Mutating a nanobody against a Burkholderia gladioli DUF6566 family protein

The target is a DUF6566 family protein from Burkholderia gladioli: MTMSLKTHVDEFEGCEITVKLTQFSHGGKWTVEVAVSQGERRFPPFVDRDHSYATEDEARNAGVQIGRNLIRGINGK

The starting nanobody, numbered sequentially rather than by an antibody scheme: QVQLQESGGGLVQAGGSLRLSCAVSGIIISLFHSYWYRQAPGKQRELVAIITRRGVTTYADSAKGRFTISRDNTKNTVYLQMDNLKPEDTAVYYCNAFRTSKAYWGQGTQVTVSS

Predicted starting complex, target first:
């Protein structure tokens, strides 16, 4: 079993985006889970169960954009 | 042209229910992640519920057990069923659709919950 779990953290407009990247088999596709926080404030997570990204970089980019969209929504932009 | 149009808001007594609709034209809503946000007077806008393109749902702690987000792909519409409403649920509710780098917003619908 060669499952990979990676975490990427990004900061955007005073919020922290945590992107959890999971590859369930070596050379397989990646899934994304996104959590946003603002200090002690917690938000519902975005969980993507079946969307597959071919590379870690594509998954990370997608997760960051999802998180930034959530933050733009919170900040009214 | 893409349009998201919220409806179903109004005045309701505490303990009551409302169903919000977000009618969508110009895109196929099932290809997007969809969200309900709300903003009460004098407060920061907050994320209430998510339904992903695949149909996975998550909720703010304030909404869990009382609100249900859903999508009807044949009507190209996203819903928020709100039960056991409380005065603190009073806000303008907005729907949002997002995919890749494109985001679309509705204009909002007012929900007022009297005690």
């Amino acid at each position: 079993m060669t499952m990979s779990l990676k975490t990427h953290v990004d900061e955007f407009e005073g919020c922290e985006i945590t992107v959890k990247l999971t590859q369930f088999s070596h050379g397989g596709k990646w899934t994304v889970e996104v959590a946003v926080s603002q200090g002690e404030r917690r938000f519902p997570p975005f969980v993507d169960r079946d969307h597959s990204y071919a590379t870690e970089d594509e998954a990370r980019n997608a997760g960051v954009q999802i998180g930034r969209n959530l933050i733009r929504g919170i900040n009214g932009k | 042209q893409v349009q998201l149009q919220e409806s179903g808001g109004g005045l309701v007594q505490a303990g009551g229910s409302l169903r919000l609709s977000c009618a969508v034209s110009g895109i196929i809503i099932s290809l997007f992640h969809s969200y309900w946000y709300r903003q009460a007077p004098g407060k920061q806008r907050e994320l209430v519920a998510i339904i992903t393109r695949r149909g996975v749902t998550t909720y703010a702690d304030s909404a869990k057990g009382r609100f249900t987000i859903s999508r009807d792909n044949t009507k190209n519409t996203v819903y928020l069923q709100m039960d056991n409403l409380k005065p603190e649920d009073t806000a303008v509710y907005y729907c949002n659709a997002f995919r890749t780098s494109k985001a679309y917003w509705g204009q909002g619908t007012q929900v007022t919950v009297s005690s």

All structures and binding changes described here are computed predictions, not experimental observations.

1. Q: What does R53K+R54K+V56I+Y59K, in the binder's CDR2, do to the starting design? A: It is predicted to impair binding, so the start remains the incumbent. K53 touches target H51 without arginine's hydrogen bond, and K54 touches target D50 and H51 without the salt bridge to D50. I56 reaches target D48 as well as V47, while position 59 stays peripheral. The lost polar bonds may explain the decline, though no mutation is isolated.

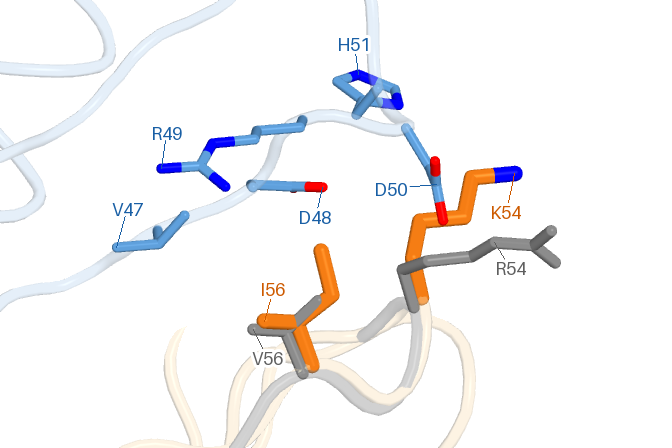
R54K and V56I beside target V47 to H51, with old side chains gray, new ones orange and target residues blue. Here and below, any dashes link polar atoms that lie close in one sampled model; a bond that most other predictions lack is treated as absent in the text.

2. Q: How does Y35H+R54W fare? A: It is expected to be a much weaker binder. In the incumbent, Y35 of CDR1 rests on L70 in the target's helix, and R54 pairs with D50 in the target's loop. The candidate cannot be placed reliably, so its contacts are unknown; either less hydrophobic cover or the missing charge could be responsible.

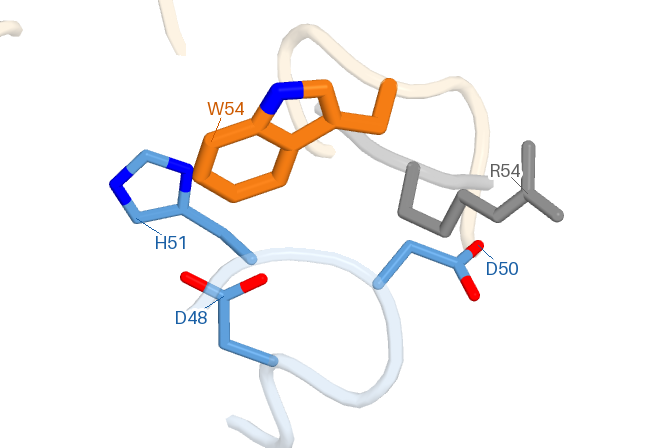
R54W with target D48, D50 and H51.

3. Q: What about Y35H+R53Q+R54Y+F98V? A: The modelled interface deteriorates sharply, leaving no dependable binding geometry. The mutations replace the binder's partners for target L70, H51 and D50, along with the CDR3 ring that lies against target Q65, I66 and N69. With all three CDRs altered, the blame cannot be divided.

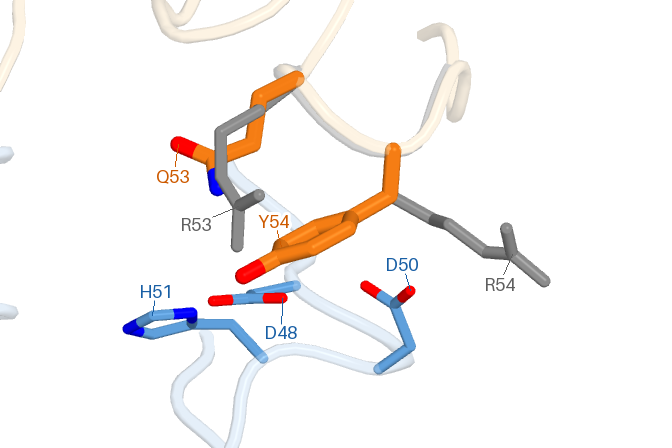
R54Y and R53Q, laid onto the incumbent's pose, near target D48, D50 and H51.

4. Q: What follows from F98Y alone? A: It is predicted to stabilize the complex, and this candidate becomes the incumbent. The ring keeps its contacts with target Q65, I66 and N69, and the residue now hydrogen-bonds to the Q65 backbone. Binder L47 also gains target F43. These gains apparently outweigh the hydrogen bonds lost from binder Q44 and N96 to target N75 and N69, respectively.

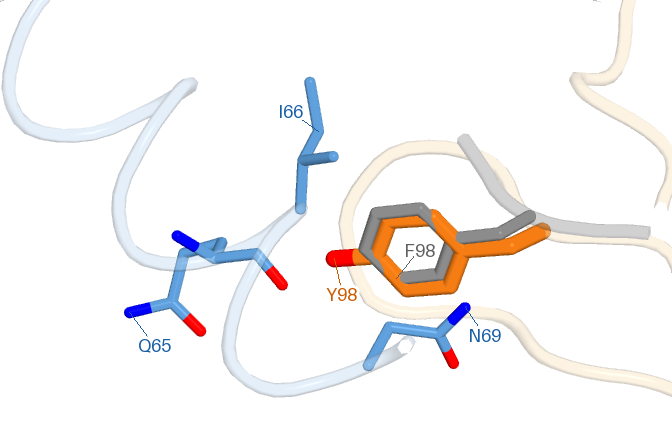
F98Y with target Q65, I66 and N69.

5. Q: Does Y59W change anything? A: The modelled interaction gets weaker. Either ring at this CDR2 position only grazes target P44. Elsewhere, binder Y98 loses its packing against target Q65, but the local contacts do not explain the result.

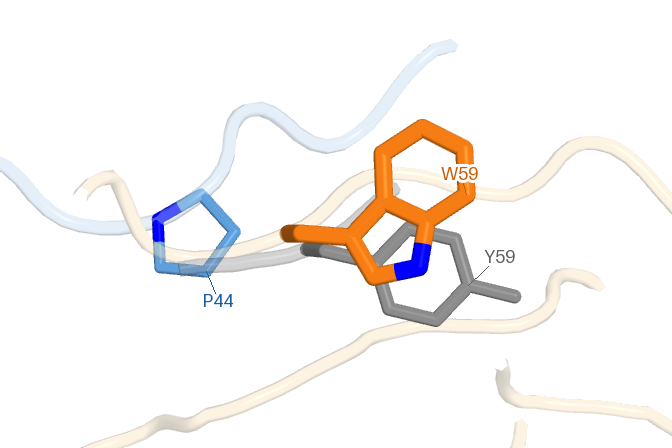
Y59W beside target P44.

6. Q: What is the effect of T58M in CDR2? A: It is predicted to destabilize the complex severely. Threonine sits against target P45 and hydrogen-bonds to its backbone; with methionine, no trustworthy arrangement emerges. Methionine is longer and lacks a hydroxyl, suggesting that this site needs small size, the hydrogen bond, or both.

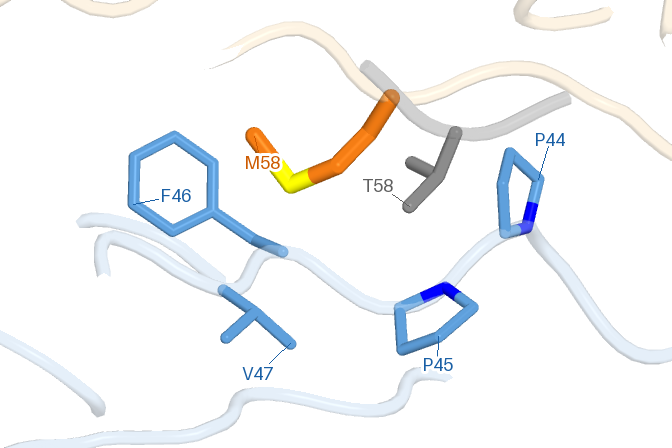
T58M with target P44, P45, F46 and V47.

7. Q: And T58Y? A: This too is expected to be a far weaker binder, with no settled position on the target. Tyrosine has a hydroxyl, but carries it beyond a bulky ring, probably too far out to reproduce threonine's bond to target P45.

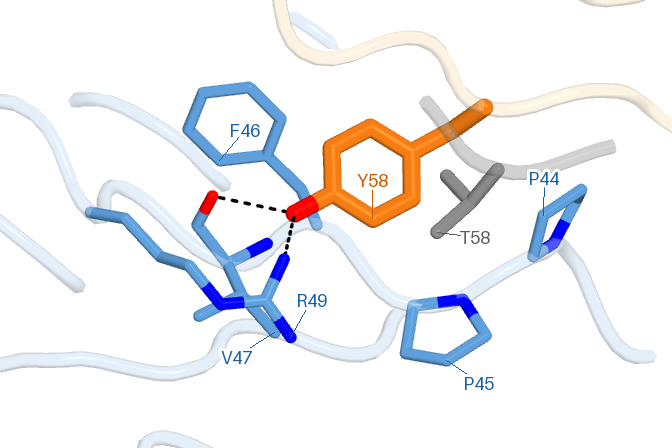
T58Y with target P44 to V47 and R49.

8. Q: How does H33N+Y98S compare with the incumbent? A: The modelled interface improves, and both mutations carry forward. N33 in CDR1 touches target F46 as histidine did. S98 trades the ring's contacts and its bond to target Q65 for a hydrogen bond to target N69, a natural partner for a small hydroxyl. Binder framework residues R45 and W105 also gain target G76, perhaps through slight repositioning. Neither mutation can be credited alone.

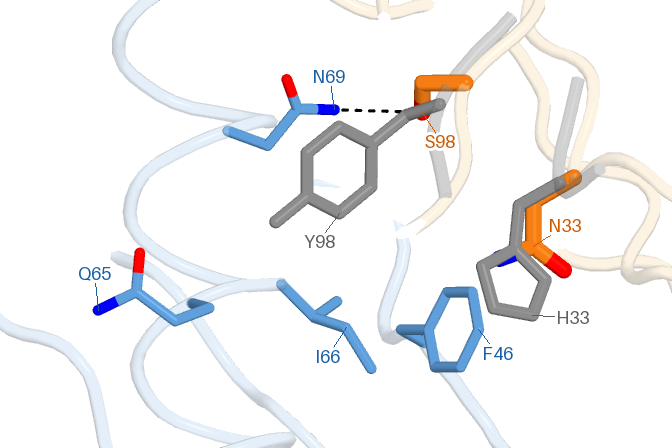
Y98S and H33N with target F46, Q65, I66 and N69.

9. Q: What happens with I50M+T58Y? A: The pair is predicted to impair binding greatly, and the binder's placement becomes uncertain. The incumbent's I50 lies against target P44 and F46, while its T58 holds the intervening P45. T58Y was damaging by itself, so little can be inferred about I50M.

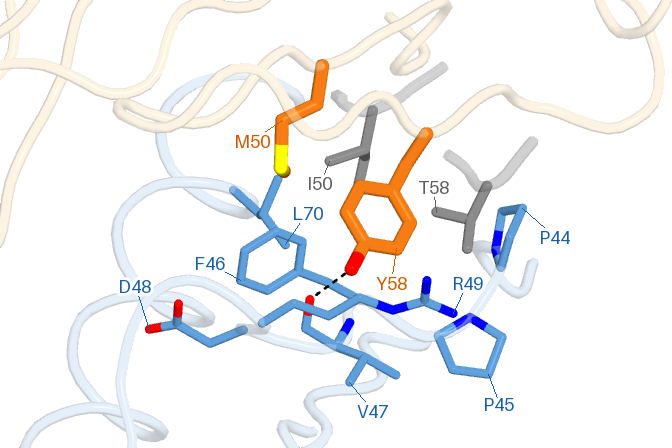
I50M and T58Y with target P44 to R49 and L70.

10. Q: Where does I28S+R54G+T58S+S98D lead? A: The modelled interaction gets much weaker. Position 28 has no lasting contact either way. G54 gives up the salt bridge to target D50, S58 keeps the bond to target P45 without the packing, and D98 still bonds to target N69. The binder's framework also loses contacts, Q44 with target I74 and L47 with target F43 and L70, and this loosening may contribute.

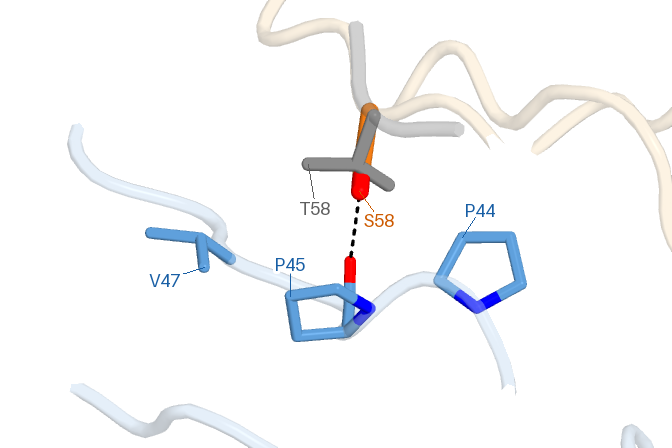
T58S with target P44, P45 and V47.

11. Q: What does N33R+T52Q do? A: It is predicted to destabilize the complex markedly. Both positions retain target F46. R33 adds target I66 and salt bridges to D48 and D50, while Q52 bonds to the target backbone at V47, R49 and D50. However, binder Q44, L47 and I50 lose target Q38, L70 and P44, respectively. New polar bonds must repay the cost of shedding water, and may not compensate for lost hydrophobic contact.

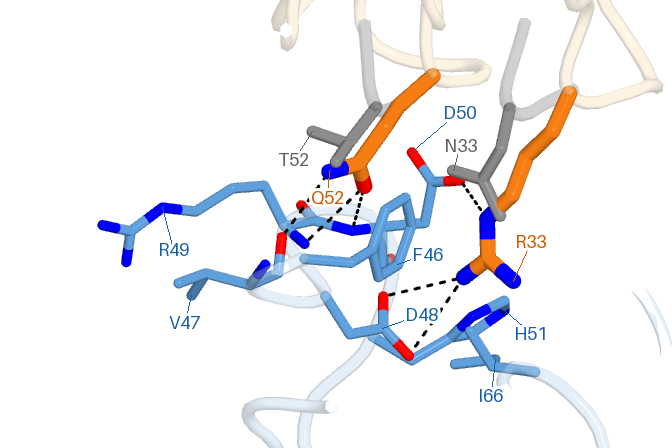
T52Q and N33R with target F46 to H51 and I66.

12. Q: How does I29V+R54G+V56T+S98D turn out? A: The modelled interface deteriorates badly, and the new contacts cannot be assigned. Binder I29 had no regular partner, but R54 paired with target D50, V56 lay against target V47 and R49, and S98 bonded to target N69. R54G and S98D both make the binder more negative, which might be unfavorable near an acidic target loop.

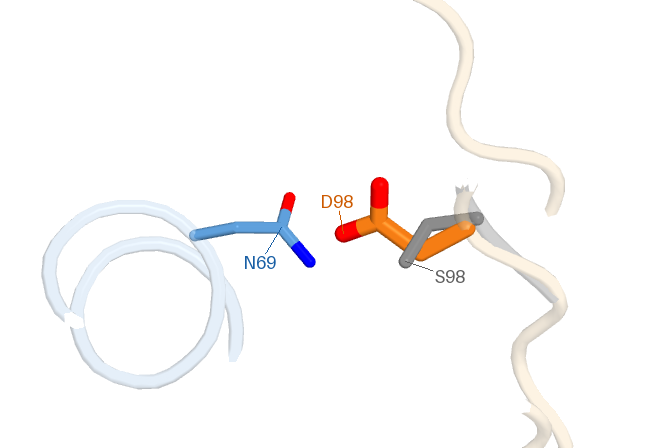
S98D, laid onto the incumbent's pose, beside target N69.

13. Q: What comes of R53S+R54G+V56T+S98F? A: It is expected to be a weaker binder. S53 and G54 only skim the target loop, and the salt bridge to target D50 disappears. T56 adds a bond to the backbone of target R49, while F98 exchanges the bond to target N69 for packing along the helix. Binder Y37 loses its bond to the backbone of target L70, one of several framework losses that may offset the gains.

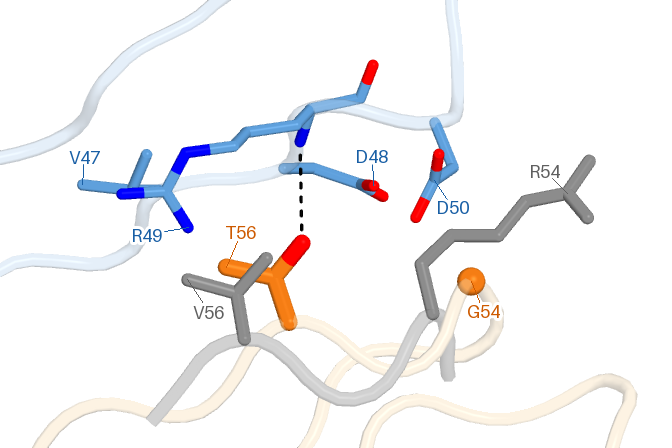
V56T and R54G with target V47 to D50.

14. Q: Does V56N+T58S shift the balance? A: Predicted binding is about unchanged, and the incumbent stays. S58 preserves both the hydrogen bond and the packing at target P45, suggesting that threonine's methyl is dispensable. N56 merely brushes target V47 and R49, where valine sat closely. Binder R54 loses its salt bridge to target D50, so that bridge appears not to be essential.

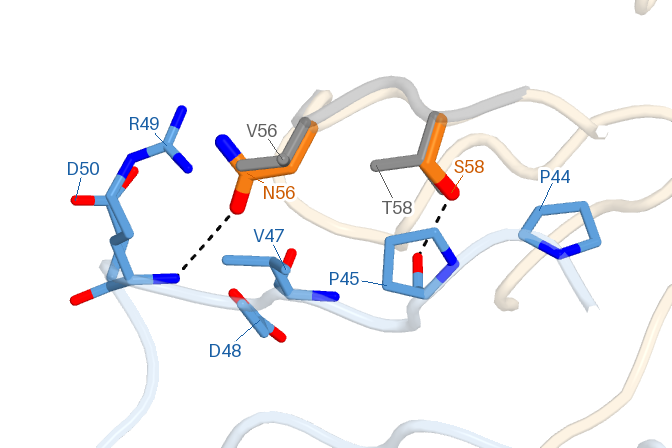
T58S and V56N with target P44, P45 and V47 to D50.

15. Q: What results from S98D+A103Q in CDR3? A: The modelled interaction becomes far weaker, with no credible docked structure. Previously, S98 bonded to target N69 and A103 hardly reached it. Every candidate containing D98 has fared poorly, hinting that a carboxylate is costly here, but it never appears alone and glutamine's bulk could also matter.

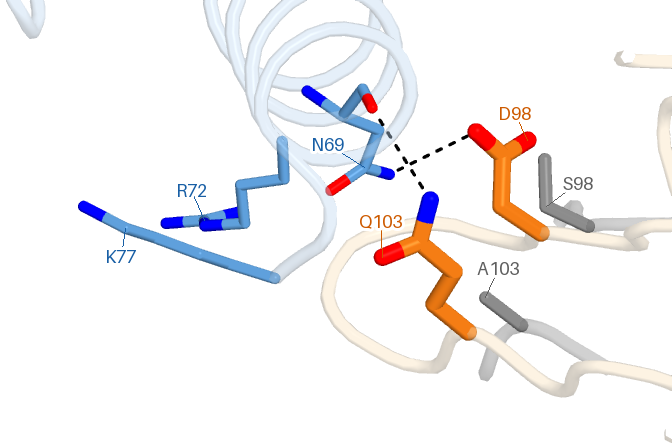
S98D and A103Q with target N69, R72 and K77.

16. Q: How does the complex respond to N33T+T58Y? A: The mutations are predicted to destabilize it heavily, leaving the binding geometry unresolved. They replace the binder's contacts with target F46 and P45. Tyrosine at 58 is probably explanation enough, so the effect of N33T remains open.

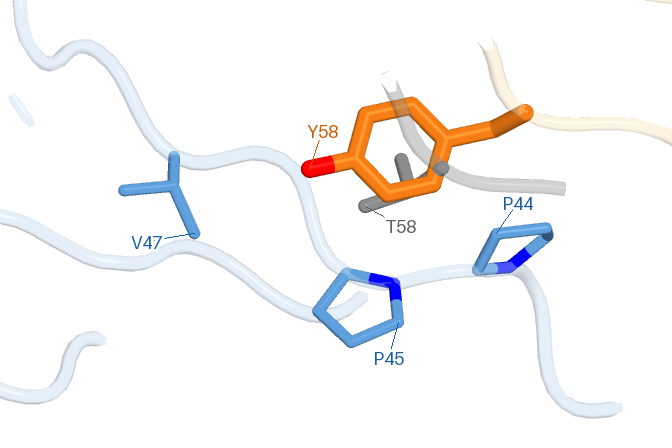
T58Y beside target P44, P45 and V47.

17. Q: What about Y35I+T58V? A: It is predicted to impair binding severely, and no reliable contacts can be read. Valine resembles threonine in shape but has no hydroxyl for the backbone of target P45, which suggests that small size is insufficient. However, Y35I also removes the ring on target L70, so the causes are entangled.

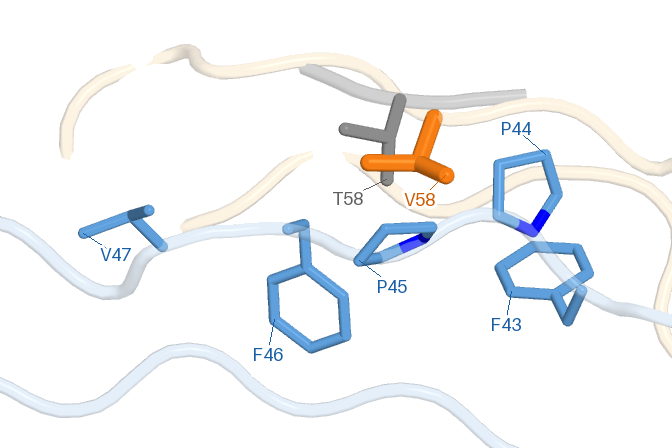
T58V with target F43 to V47.

18. Q: How does R53K+V56T+S98F+T100N perform? A: The modelled interface deteriorates substantially. K53 and N100 make little or no contact, like their predecessors, and T56 barely reaches target V47. F98 covers target Q65, I66 and N69 in place of serine's hydrogen bond. Binder L47 lets go of target F43 and L70, and binder T58 no longer presses on target P45, again pointing to lost hydrophobic packing as a possible cause.

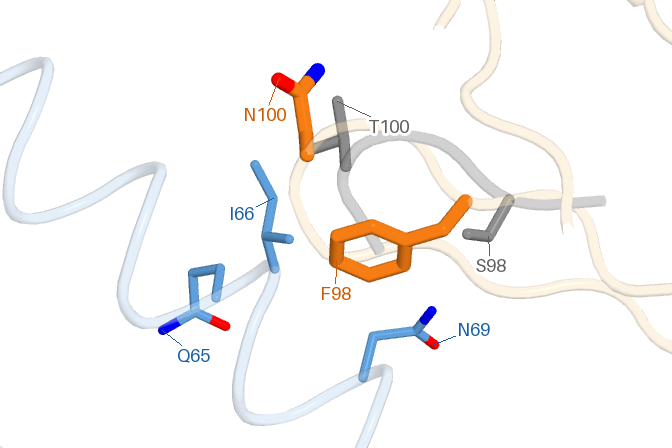
S98F and T100N with target Q65, I66 and N69.

19. Q: What is the effect of R54G+V56F+T58S+S101T? A: It is expected to be a stronger binder and becomes the incumbent. G54 replaces the salt bridge to target D50 with a bond from its own backbone to target D48, which binder T52 now also touches and hydrogen-bonds. F56 leaves target V47 to lie along D48, R49 and D50. S58 holds target P45, and position 101 still has no steady contact. Glycine may give the ring room to settle, though no single mutation is isolated.

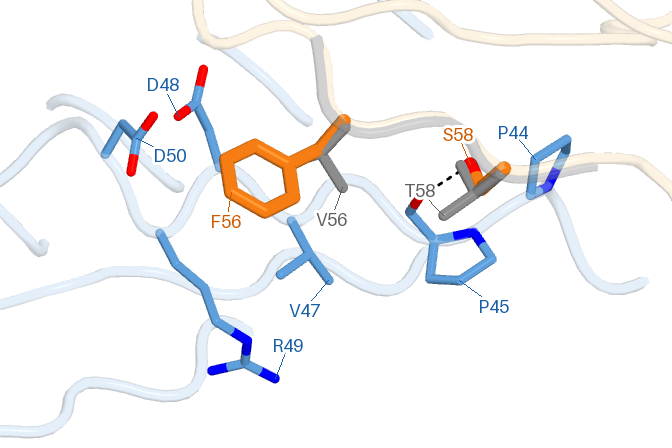
V56F and T58S with target P44, P45 and V47 to D50.

The best design is candidate 19, which carries H33N+R54G+V56F+T58S+F98S+S101T and is predicted to bind far better than the start: QVQLQESGGGLVQAGGSLRLSCAVSGIIISLFNSYWYRQAPGKQRELVAIITRGGFTSYADSAKGRFTISRDNTKNTVYLQMDNLKPEDTAVYYCNASRTTKAYWGQGTQVTVSS

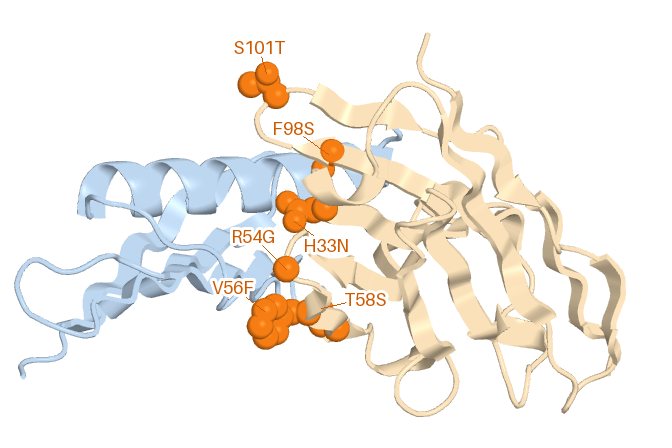
The final complex, target pale blue and binder pale orange, with side chains that differ from the start as orange spheres.

The predictions favor a binder that grips both the target's F43 to H51 loop and its helix around L70. Hydrophobic and aromatic side chains carry much of this interface: binder Y35 and L47 on target L70, binder L47 and I50 across target F43, P44 and F46, and binder Y37 and W105 around target G73. Binder Q44 and R45 extend the framework's hold to target I74.

At binder position 58, they favor serine or threonine, whose short hydroxyl can reach the backbone of target P45. They also favor two combinations: N33 on target F46 with S98 bonded to target N69, and G54 with an aromatic F56 along target D48 to D50, supported by binder T52.

They disfavor bulky residues at binder position 58 and tryptophan at 59. Replacing binder Y35 or introducing D98 also looks risky, although that evidence comes only from combined mutations. Extra salt bridges and hydrogen bonds appear to be a poor trade when the hydrophobic contacts around target L70 and P44 loosen in exchange.